How does a binder hold a patch of protein that offers so little to grab? This site runs along helices and into a neighboring loop, and much of it is lined with alanines, whose side chains are tiny and nonpolar. Acidic residues, an arginine and a few small polar groups are scattered among them. A good partner has to fill shallow nonpolar ground while giving each charge a suitable neighbor. The target is PyrR, a bacterial protein that regulates pyrimidine synthesis genes and also acts as a uracil phosphoribosyltransferase. The binder is a nanobody. Every structure and every outcome here is a computer prediction, and nothing has been measured.

Target sequence: MSNALPDIEPLLETLATEVAAMIDAEGSERCALVGIHQGGAWLARALQQRLALSAEPGTLDIAFYRDDLALGGMQADVRPTRMPINIDGQVIILVDDILYTGRTIRAALNEIFDYGRPAGVRLAVLLERPGRDLPIQADIAAHHIDLPPRQRVKLRGPDPLHLVIEEARS

Starting nanobody sequence: EVQLQESGGGLVQAGGSLRLSCAASGSSVSGLFTGWYRQAPGKQREVVAVIRKDGGTNYVDSVKGRFTISRDNAKNTVYLQMNSLKPEDTAVYYCNVIIRDGRVRSEWGKGTLVTVSS

Predicted complex (target, then binder):
């Protein structure tokens, strides 16, 4: 009861609504959805399905661009990065589950620009937390969540997608 | 205030046809992202067909070739023509419009029931 999280379905609806509006504004032929593994990739698939987008979303594995020293899980379930064949001149809608420090997004931007020269990158996230280490903000955030420093929120899935709060020690 | 009213649902035998209508008031649907979605009992709401701002359309695979989404800007109405209906098409059908009047938001109709009997 305490620490209740928002239901995932209203958040997915908000995210899909705002992404659809962005695609309409930019032009559907100019946009490509790209999700950051794992949660962002799950969300990008859910958006593709909800909006009946014809193109399969791209995916990013950011392992080579991370600036933390965490080991273990980085290679366990990693899938290769899969980008649209030609991203030059396109607007990339970069999808991730949680925006916190911005370090994941910095890594994703490094990787995207290795593949080409997009006309722009827009950031869409399910959740946004305070605590940026970098001057990075989302163009779309379905929800803002403020957690104690010892807690983090995680998206689990893919079936079903749901949010959990994890504590380091409580 | 935007209101959406679906109509055209009903009981039909397999192989039959229905035409759903979504009449909008309070805002024009011209140039708006509009979709038809459906929810069968015990299942999640799923996309059926969309028509985008530029008039482009997309369909879920299970209805492709049988269903057609269209928009009549003069009547401020979006249609779903459903042909070759199957029992699996039984659901409540909802229309959805994405509105931009200051803020981006989604508006849903109340739904219309389609029942396809064998």
């Amino acid at each position: 009861m305490s620490n209740a999280l928002p239901d995932i379905e209203p958040l997915l609806e908000t995210l899909a609504t705002e992404v659809a509006a962005m695609i309409d504004a930019e032009g559907s032929e100019r946009c490509a959805l790209v999700g950051i593994h794992q949660g962002g990739a799950w969300l990008a698939r859910a958006l593709q399905q909800r909006l009946a987008l014809s193109a399969e979303p791209g995916t990013l594995d950011i392992a080579f661009y991370r600036d933390d020293l965490a080991l273990g899980g980085m290679q366990a379930d990693v899938r290769p990065t899969r980008m649209p064949i030609n991203i030059d001149g396109q607007v990339i809608i970069l999808v991730d589950d949680i925006l916190y420090t911005g370090r994941t997004i910095r890594a994703a931007l490094n990787e995207i620009f290795d593949y080409g020269r997009p006309a722009g990158v827009r950031l869409a996230v399910l959740l946004e937390r305070p605590g940026r280490d970098l001057p990075i903000q989302a163009d779309i955030a379905a929800h803002h969540i403020d957690l104690p420093p010892r807690q983090r929120v995680k998206l689990r899935g893919p079936d079903p997608l749901h949010l959990v709060i994890e504590e380091a020690r409580s | 205030e935007v209101q959406l009213q679906e109509s055209g649902g009903g009981l039909v035998q397999a192989g039959g046809s229905l035409r759903l209508s979504c009449a909008a008031s309070g805002s024009s649907v011209s140039g708006l992202f509009t979709g038809w979605y459906r929810q069968a009992p015990g299942k999640q709401r799923e996309v059926v067909a969309v028509i985008r701002k530029d008039g482009g359309t997309n369909y879920v695979d299970s209805v492709k070739g049988r269903f057609t989404i269209s928009r009549d800007n003069a009547k401020n109405t979006v249609y779903l023509q459903m042909n070759s209906l199957k029992p699996e098409d039984t659901a409540v059908y909802y229309c959805n419009v994405i509105i931009r009047d200051g803020r981006v938001r989604s508006e849903w109709g109340k739904g219309t029931l389609v029942t396809v009997s064998s």

Residue numbers simply count along each chain, so they don't follow an antibody numbering scheme. In the starting model, the binder's Phe33 (CDR1) sits against the target's Ala20 and Leu51, while Val47 (framework), Val50 and Asn58 (both CDR2) cover Ala52. Also in CDR2, Arg52 rests on Ser28 and Lys53 on Asp24. CDR3 lies along the helix around Thr17 and Ala21, and Trp108, in the framework just after it, hydrogen-bonds to Glu13.

## I98V/S106I

What happens when two CDR3 positions trade side chains, Ile98 becoming valine and Ser106 becoming isoleucine? The variant underperforms the working design in silico by a wide margin, and the working design stays as it is. Ile98 and Ser106 both rest on the target's Thr17, but with the two changes the model finds no placement it trusts. Isoleucine can't offer the polar group that serine has, which may matter beside Thr17, though the pair can't be separated.

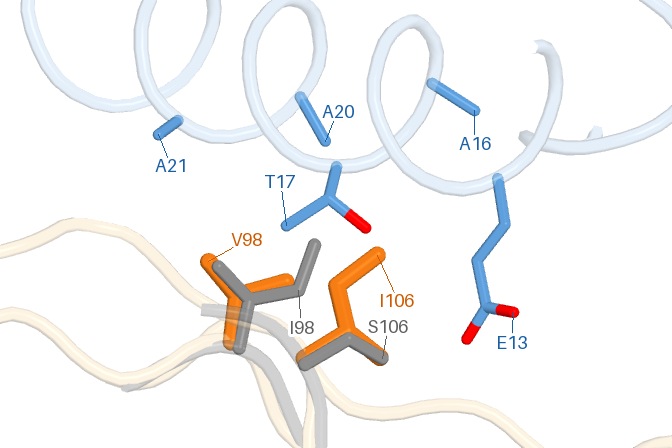
I98V/S106I laid onto the earlier design's pose, old side chains gray, new ones orange, and target residues including Glu13, Thr17 and Ala21 blue. Here and below, any dashes link polar atoms that lie close in one sampled model; only those that persist from model to model count as bonds in the text.

## F33V/R105H

Can CDR1 do with a smaller Phe33, as valine, while Arg105 in CDR3 becomes histidine? In silico this underperforms heavily, and neither change is kept. Phe33 covers the target's Ala20 and Leu51, whereas Arg105 only grazes Thr17. No dependable pose emerges for the variant. Valine has less nonpolar surface than phenylalanine, a likely part of the problem, but the histidine may contribute too.

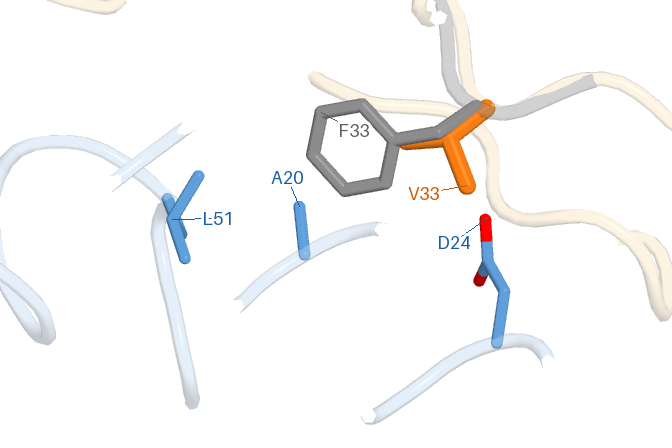
F33V laid onto the earlier design's pose, with target residues Ala20, Asp24 and Leu51.

## K53R

Does it matter which positive side chain CDR2 carries at position 53, if lysine becomes arginine? It does here: the variant underperforms in silico, and lysine stays in the working design. Both side chains lie against the target's Asp24, and Phe33 even gains contact with that residue. The charge is unchanged, so the contacts don't explain the loss.

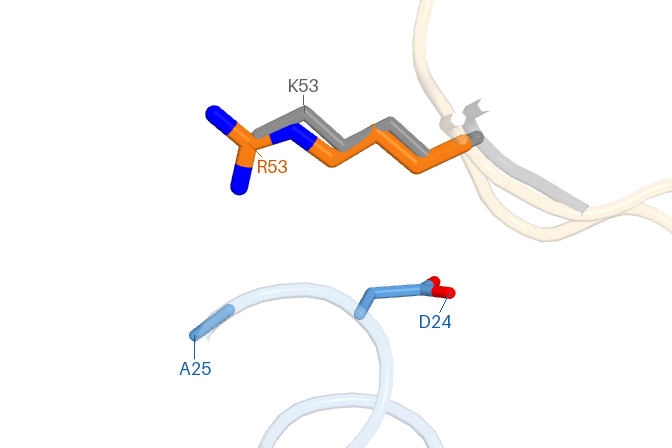
K53R beside target residues Asp24 and Ala25.

## R100A

What if the long, charged Arg100 of CDR3 is cut back to alanine? The variant outperforms its parent in silico and becomes the new working design. Arg100 lies against the target's Ala21, while Ala100 makes no steady contact at all. Alanine offers nothing to balance arginine's charge, so the arginine was perhaps poorly matched there; the contacts alone don't prove it.

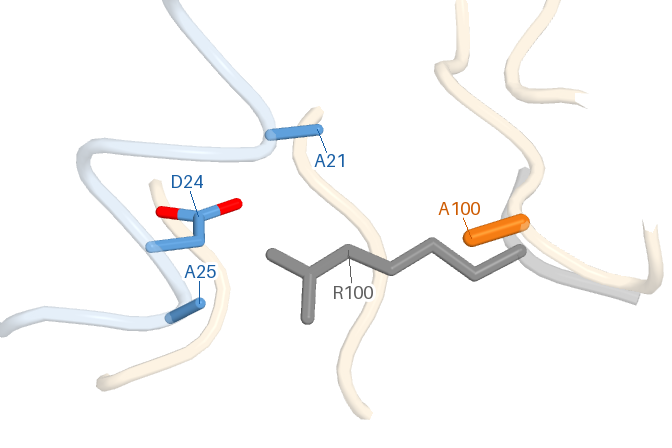
R100A near target residues Ala21, Asp24 and Ala25.

## D54N/R103W

How does the design take a neutral Asn54 in CDR2 together with a bulky Trp103 in CDR3, replacing aspartate and arginine? Badly: it underperforms in silico by a large margin, and the working design doesn't change. Asp54 makes only slight contact with the target's Ser28 and Arg103 has no steady contact, yet the new model yields no reliable pose. Those weak contacts don't explain so large a drop, and the two changes can't be told apart.

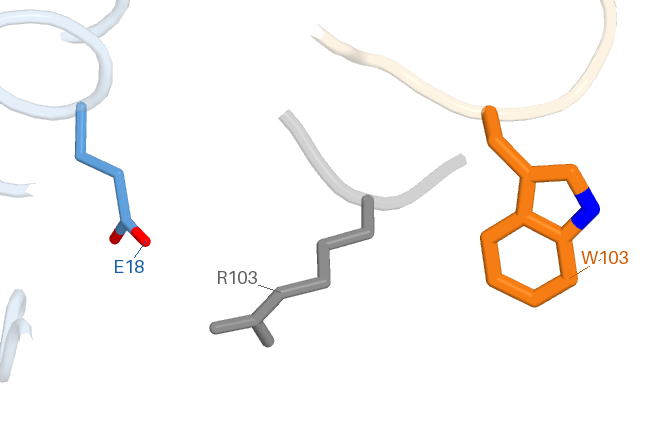
R103W laid onto the earlier design's pose, with target residue Glu18.

## F33I/V50A

Could two nonpolar side chains both shrink, Phe33 in CDR1 to isoleucine and Val50 in CDR2 to alanine? The variant falls far short of the working design in silico, so both originals remain. Phe33 now covers the target's Ala20, Asp24 and Leu51, and Val50 sits on Ala52. With both reduced, the predicted binding mode is no longer credible. Lost nonpolar surface is a reasonable suspect, but this pair doesn't show which position matters more.

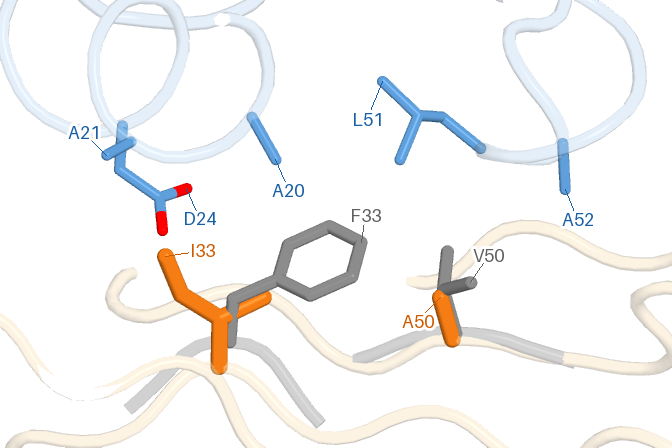
F33I/V50A laid onto the earlier design's pose, with target residues including Ala20, Leu51 and Ala52.

## V50E/K53H

What if CDR2 takes a negative charge at Val50, as glutamate, and loses a firmly positive one at Lys53, as histidine? It underperforms drastically in silico and is dropped. Val50 lies on the target's Ala52; Lys53 contacts Asp24 and hydrogen-bonds to it through its backbone. The variant gives no pose worth trusting. A charged glutamate suits a nonpolar alanine poorly, and histidine is a weaker positive partner for aspartate, so either change may be at fault.

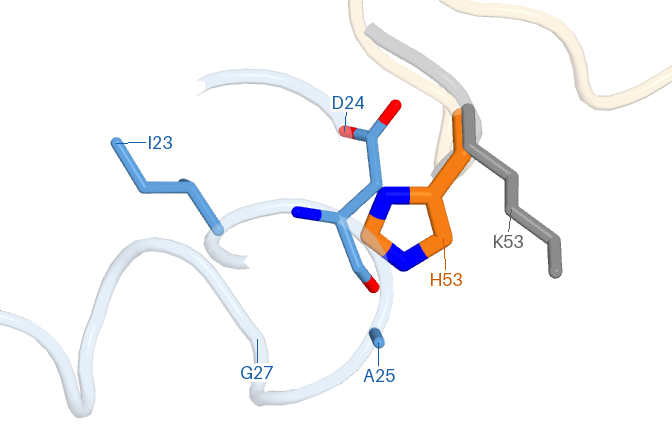
K53H laid onto the earlier design's pose, with target residues including Asp24 and Ala25.

## F33I

Does isoleucine at position 33 do better when it is the only change? No, it still underperforms by a wide margin in silico, and Phe33 stays. The contacts with the target's Ala20, Asp24 and Leu51 give way to a model without a settled pose. Isoleucine is nonpolar but not aromatic, and the site seems to miss the flat ring. This change alone is enough to account for a failure like that of F33I/V50A, which leaves the effect of V50A unknown.

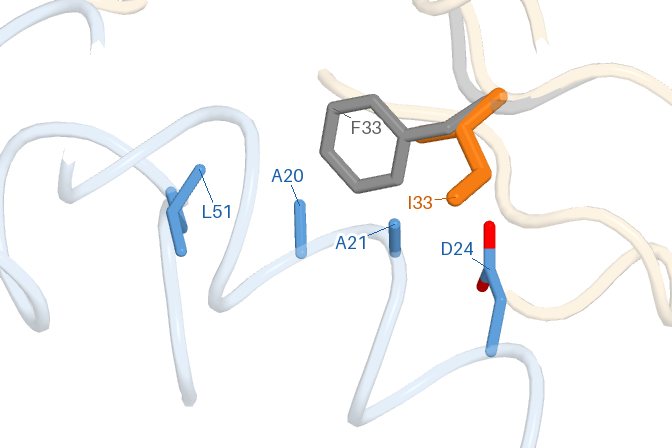
F33I laid onto the earlier design's pose, with target residues including Ala20, Asp24 and Leu51.

## F33Y

If a ring matters, will tyrosine serve at position 33? Not as well: the variant underperforms in silico, though less severely than F33I, and phenylalanine is retained. Tyr33 keeps contact with the target's Ala20, Asp24 and Leu51 and adds a hydrogen bond to the backbone of Leu51. The extra polar group may cost more in this largely nonpolar spot than its new bond returns.

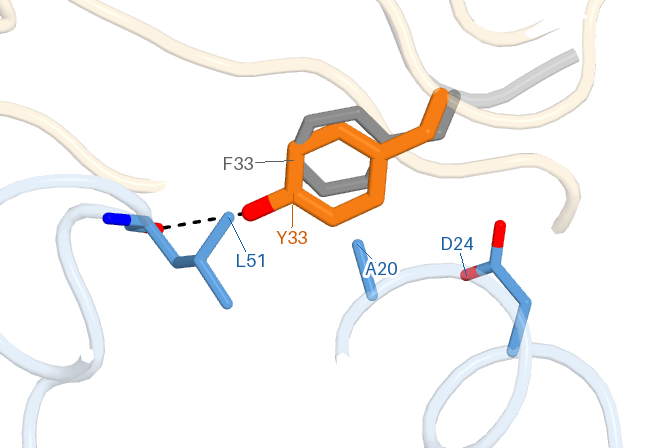
F33Y with target residues Ala20, Asp24 and Leu51.

## L32V/K53R

How does arginine at position 53 fare now that Ala100 is in place, and with Leu32 in CDR1 trimmed to valine? This variant outperforms in silico, and both changes pass into the working design. Neither Leu32 nor Val32 has a steady target contact. Lys53 touches Asp24 and bonds to it through its backbone; Arg53 keeps the contact and forms a salt bridge. Opposite charges plausibly help, but K53R alone did worse in the starting design, so the gain belongs to the pair in this new setting.

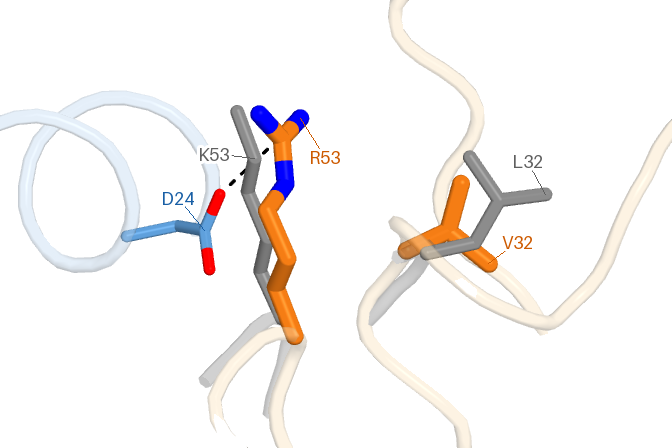
L32V/K53R with target residue Asp24.

## N58H/R105K

Can CDR2 accept histidine at Asn58 while CDR3 swaps Arg105 for lysine? The result is about level with the working design in silico, so nothing is carried forward. Asn58 contacts the target's Ala52 and hydrogen-bonds to its backbone. His58 gives up that bond but reaches Ser54 as well as Ala52. Position 105 only brushes Thr17 with either side chain. The larger histidine's added contact may offset the lost bond.

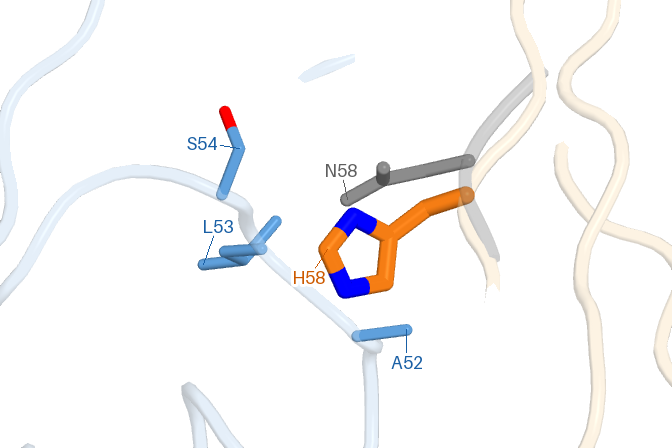
N58H with target residues Ala52, Leu53 and Ser54.

## I98M

Would a longer, more flexible nonpolar side chain suit CDR3, with Ile98 becoming methionine? It performs on a par with the working design in silico, and isoleucine stays. Ile98 touches only the target's Thr17, whereas Met98 also reaches Ala16 and Leu51, and Val32 comes to rest on Ala21. Against that, Ser106 loses its contact with Thr17. The wider reach and the loss may roughly cancel.

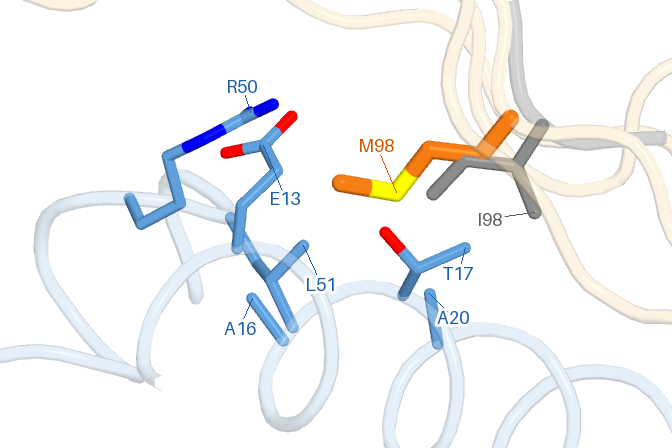
I98M with target residues including Ala16, Thr17 and Leu51.

## N96W/S106H

What do two larger side chains do in CDR3, tryptophan for Asn96 and histidine for Ser106? They underperform in silico, and the working design is left alone. Asn96 hydrogen-bonds to the target's Arg50. Trp96 bonds to Glu13 instead and covers Thr17 and Leu51, while His106 bonds to both Glu13 and Thr17. Elsewhere Tyr37 loses its hold on Arg50, and Arg53 its salt bridge with Asp24. The new contacts apparently don't repay those losses, and neither change can be singled out.

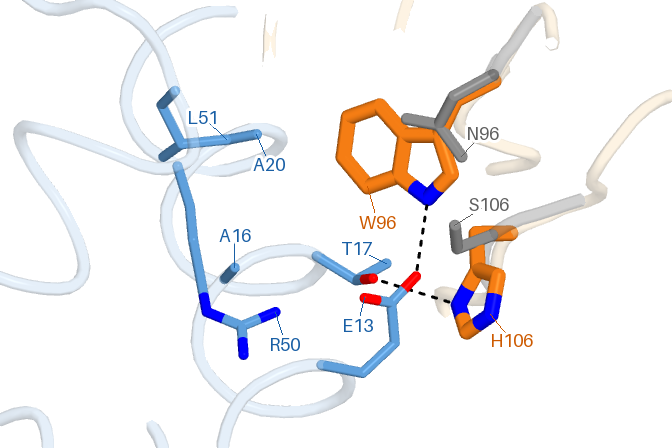
N96W/S106H with target residues including Glu13, Thr17, Arg50 and Leu51.

## N96P

And if Asn96 alone becomes proline? The variant underperforms very badly in silico, and asparagine is kept. Its hydrogen bond to the target's Arg50 disappears, Pro96 finds no steady contact, and the whole pose shifts. Tyr37 also loses Arg50, and Trp108 its bond to Glu13. Proline's side chain has no polar group to replace asparagine's, which probably contributes.

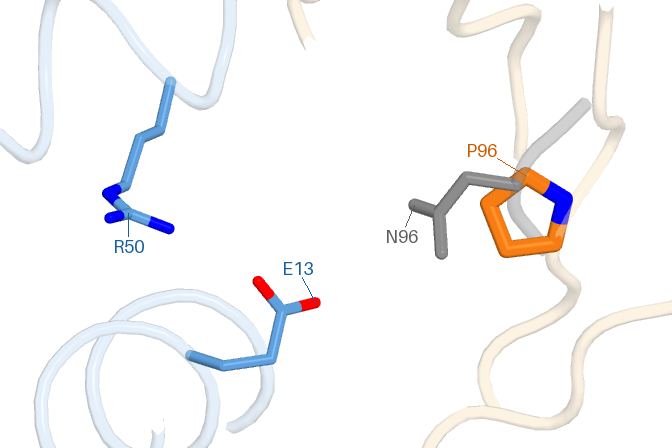
N96P with target residues Glu13 and Arg50.

## G31P/V104I

What follows from a stiffer Pro31 in place of glycine in CDR1, plus a slightly larger Ile104 in place of valine in CDR3? The pair outperforms in silico and is adopted as the working design. Position 31 has no steady target contact before or after. Ile104 touches the same Thr17, Glu18 and Ala21 as Val104 did, while Asp54 gains a hydrogen bond to Ser28. The extra nonpolar bulk of isoleucine may help, but the two changes aren't separated.

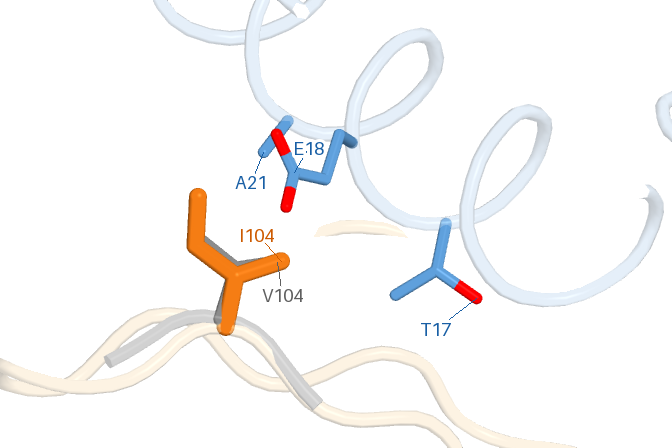
V104I with target residues Thr17, Glu18 and Ala21.

## I104R

With Glu18 so near, could Ile104 give way to a positively charged arginine? In silico the variant and the working design come out about even, so isoleucine remains. Arg104 forms a salt bridge with the target's Glu18 and keeps Ala21, but loses Thr17, as does Ser106. The charge pairing may only make up for the lost contact.

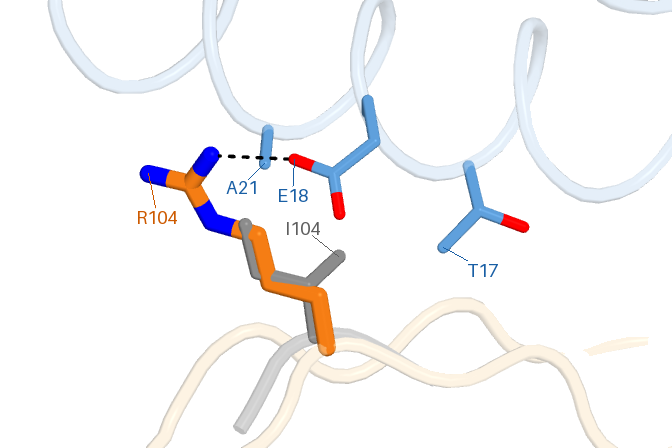
I104R with target residues Thr17, Glu18 and Ala21.

## F33V/R52A

Can the working design spare both Phe33, as valine, and Arg52 in CDR2, as alanine? It underperforms in silico, and both originals stay. Phe33 and Val33 each rest on the target's Leu51. Arg52 contacts Ser28 and hydrogen-bonds to it; Ala52 of the binder merely grazes the target's Leu51 and Ala52. Tyr37 also lets go of Arg50, though Val50 moves onto it. Alanine can't replace arginine's polar bond, but the smaller Val33 may share the blame.

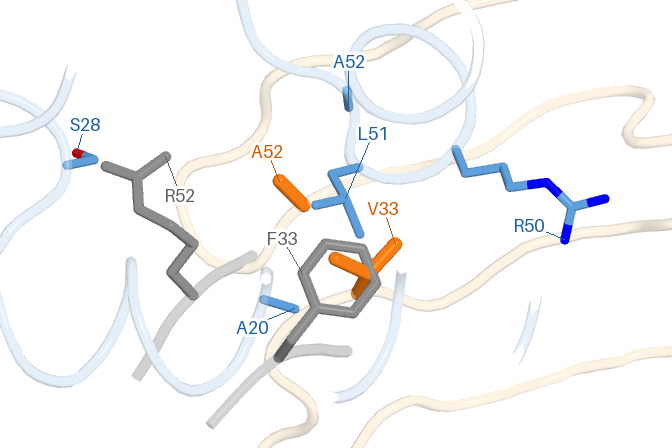
F33V/R52A with target residues including Ser28, Arg50, Leu51 and Ala52.

## V32E

What does a negative charge do at position 32 of CDR1, where valine becomes glutamate? The variant underperforms in silico, and valine is kept. Val32 now lies against the target's Asp24. Glu32 touches both Ala21 and Asp24, but that sets two like charges close together, and Asp54 loses its bond to Ser28. Repulsion is the likely reason.

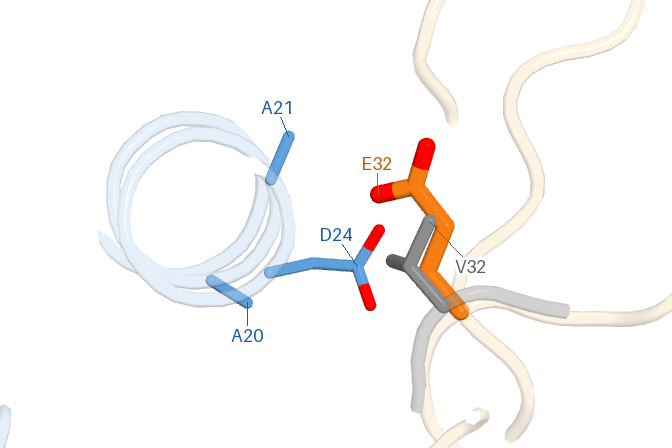
V32E with target residues Ala20, Ala21 and Asp24.

## The final design

Which changes does the best design carry? G31P, L32V, K53R, R100A and V104I, and together they far outperform the starting nanobody in silico, with a confidently modeled interface.

Final nanobody sequence: EVQLQESGGGLVQAGGSLRLSCAASGSSVSPVFTGWYRQAPGKQREVVAVIRRDGGTNYVDSVKGRFTISRDNAKNTVYLQMNSLKPEDTAVYYCNVIIADGRIRSEWGKGTLVTVSS

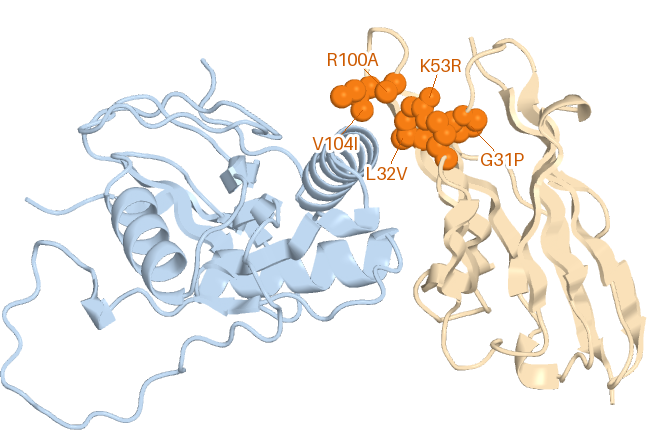
The whole final complex, target pale blue and binder pale orange, with the side chains that differ from the start as orange spheres.

## What this target wants from a binder

Which positions carry the interface? The predictions favor phenylalanine at 33, against Leu51: isoleucine and tyrosine each lose alone, and valine loses in both pairs that include it. At 53 they favor a positive side chain facing Asp24, with arginine preferred only alongside later changes. Position 32 should avoid negative charge, since it too lies near Asp24.

What does CDR3 need? Asparagine at 96, bonded to Arg50, looks important, and proline there is very costly. A nonpolar side chain suits 98, where isoleucine and methionine are equals, and 104, where isoleucine works but arginine matches it. Small, polar Ser106 fits between Glu13 and Thr17, though its replacements were tried only in pairs. At 100, alanine is favored over arginine.

What remains open? Val50 on Ala52 and Arg52 on Ser28 look useful but were never changed alone, and Tyr37, Val47 and Trp108 were never changed at all. The broad advice is to cover the alanines and Leu51 with well-fitted nonpolar groups, answer Asp24 with positive charge, keep the polar links to Glu13, Ser28 and Arg50, and distrust a new contact that costs an old one.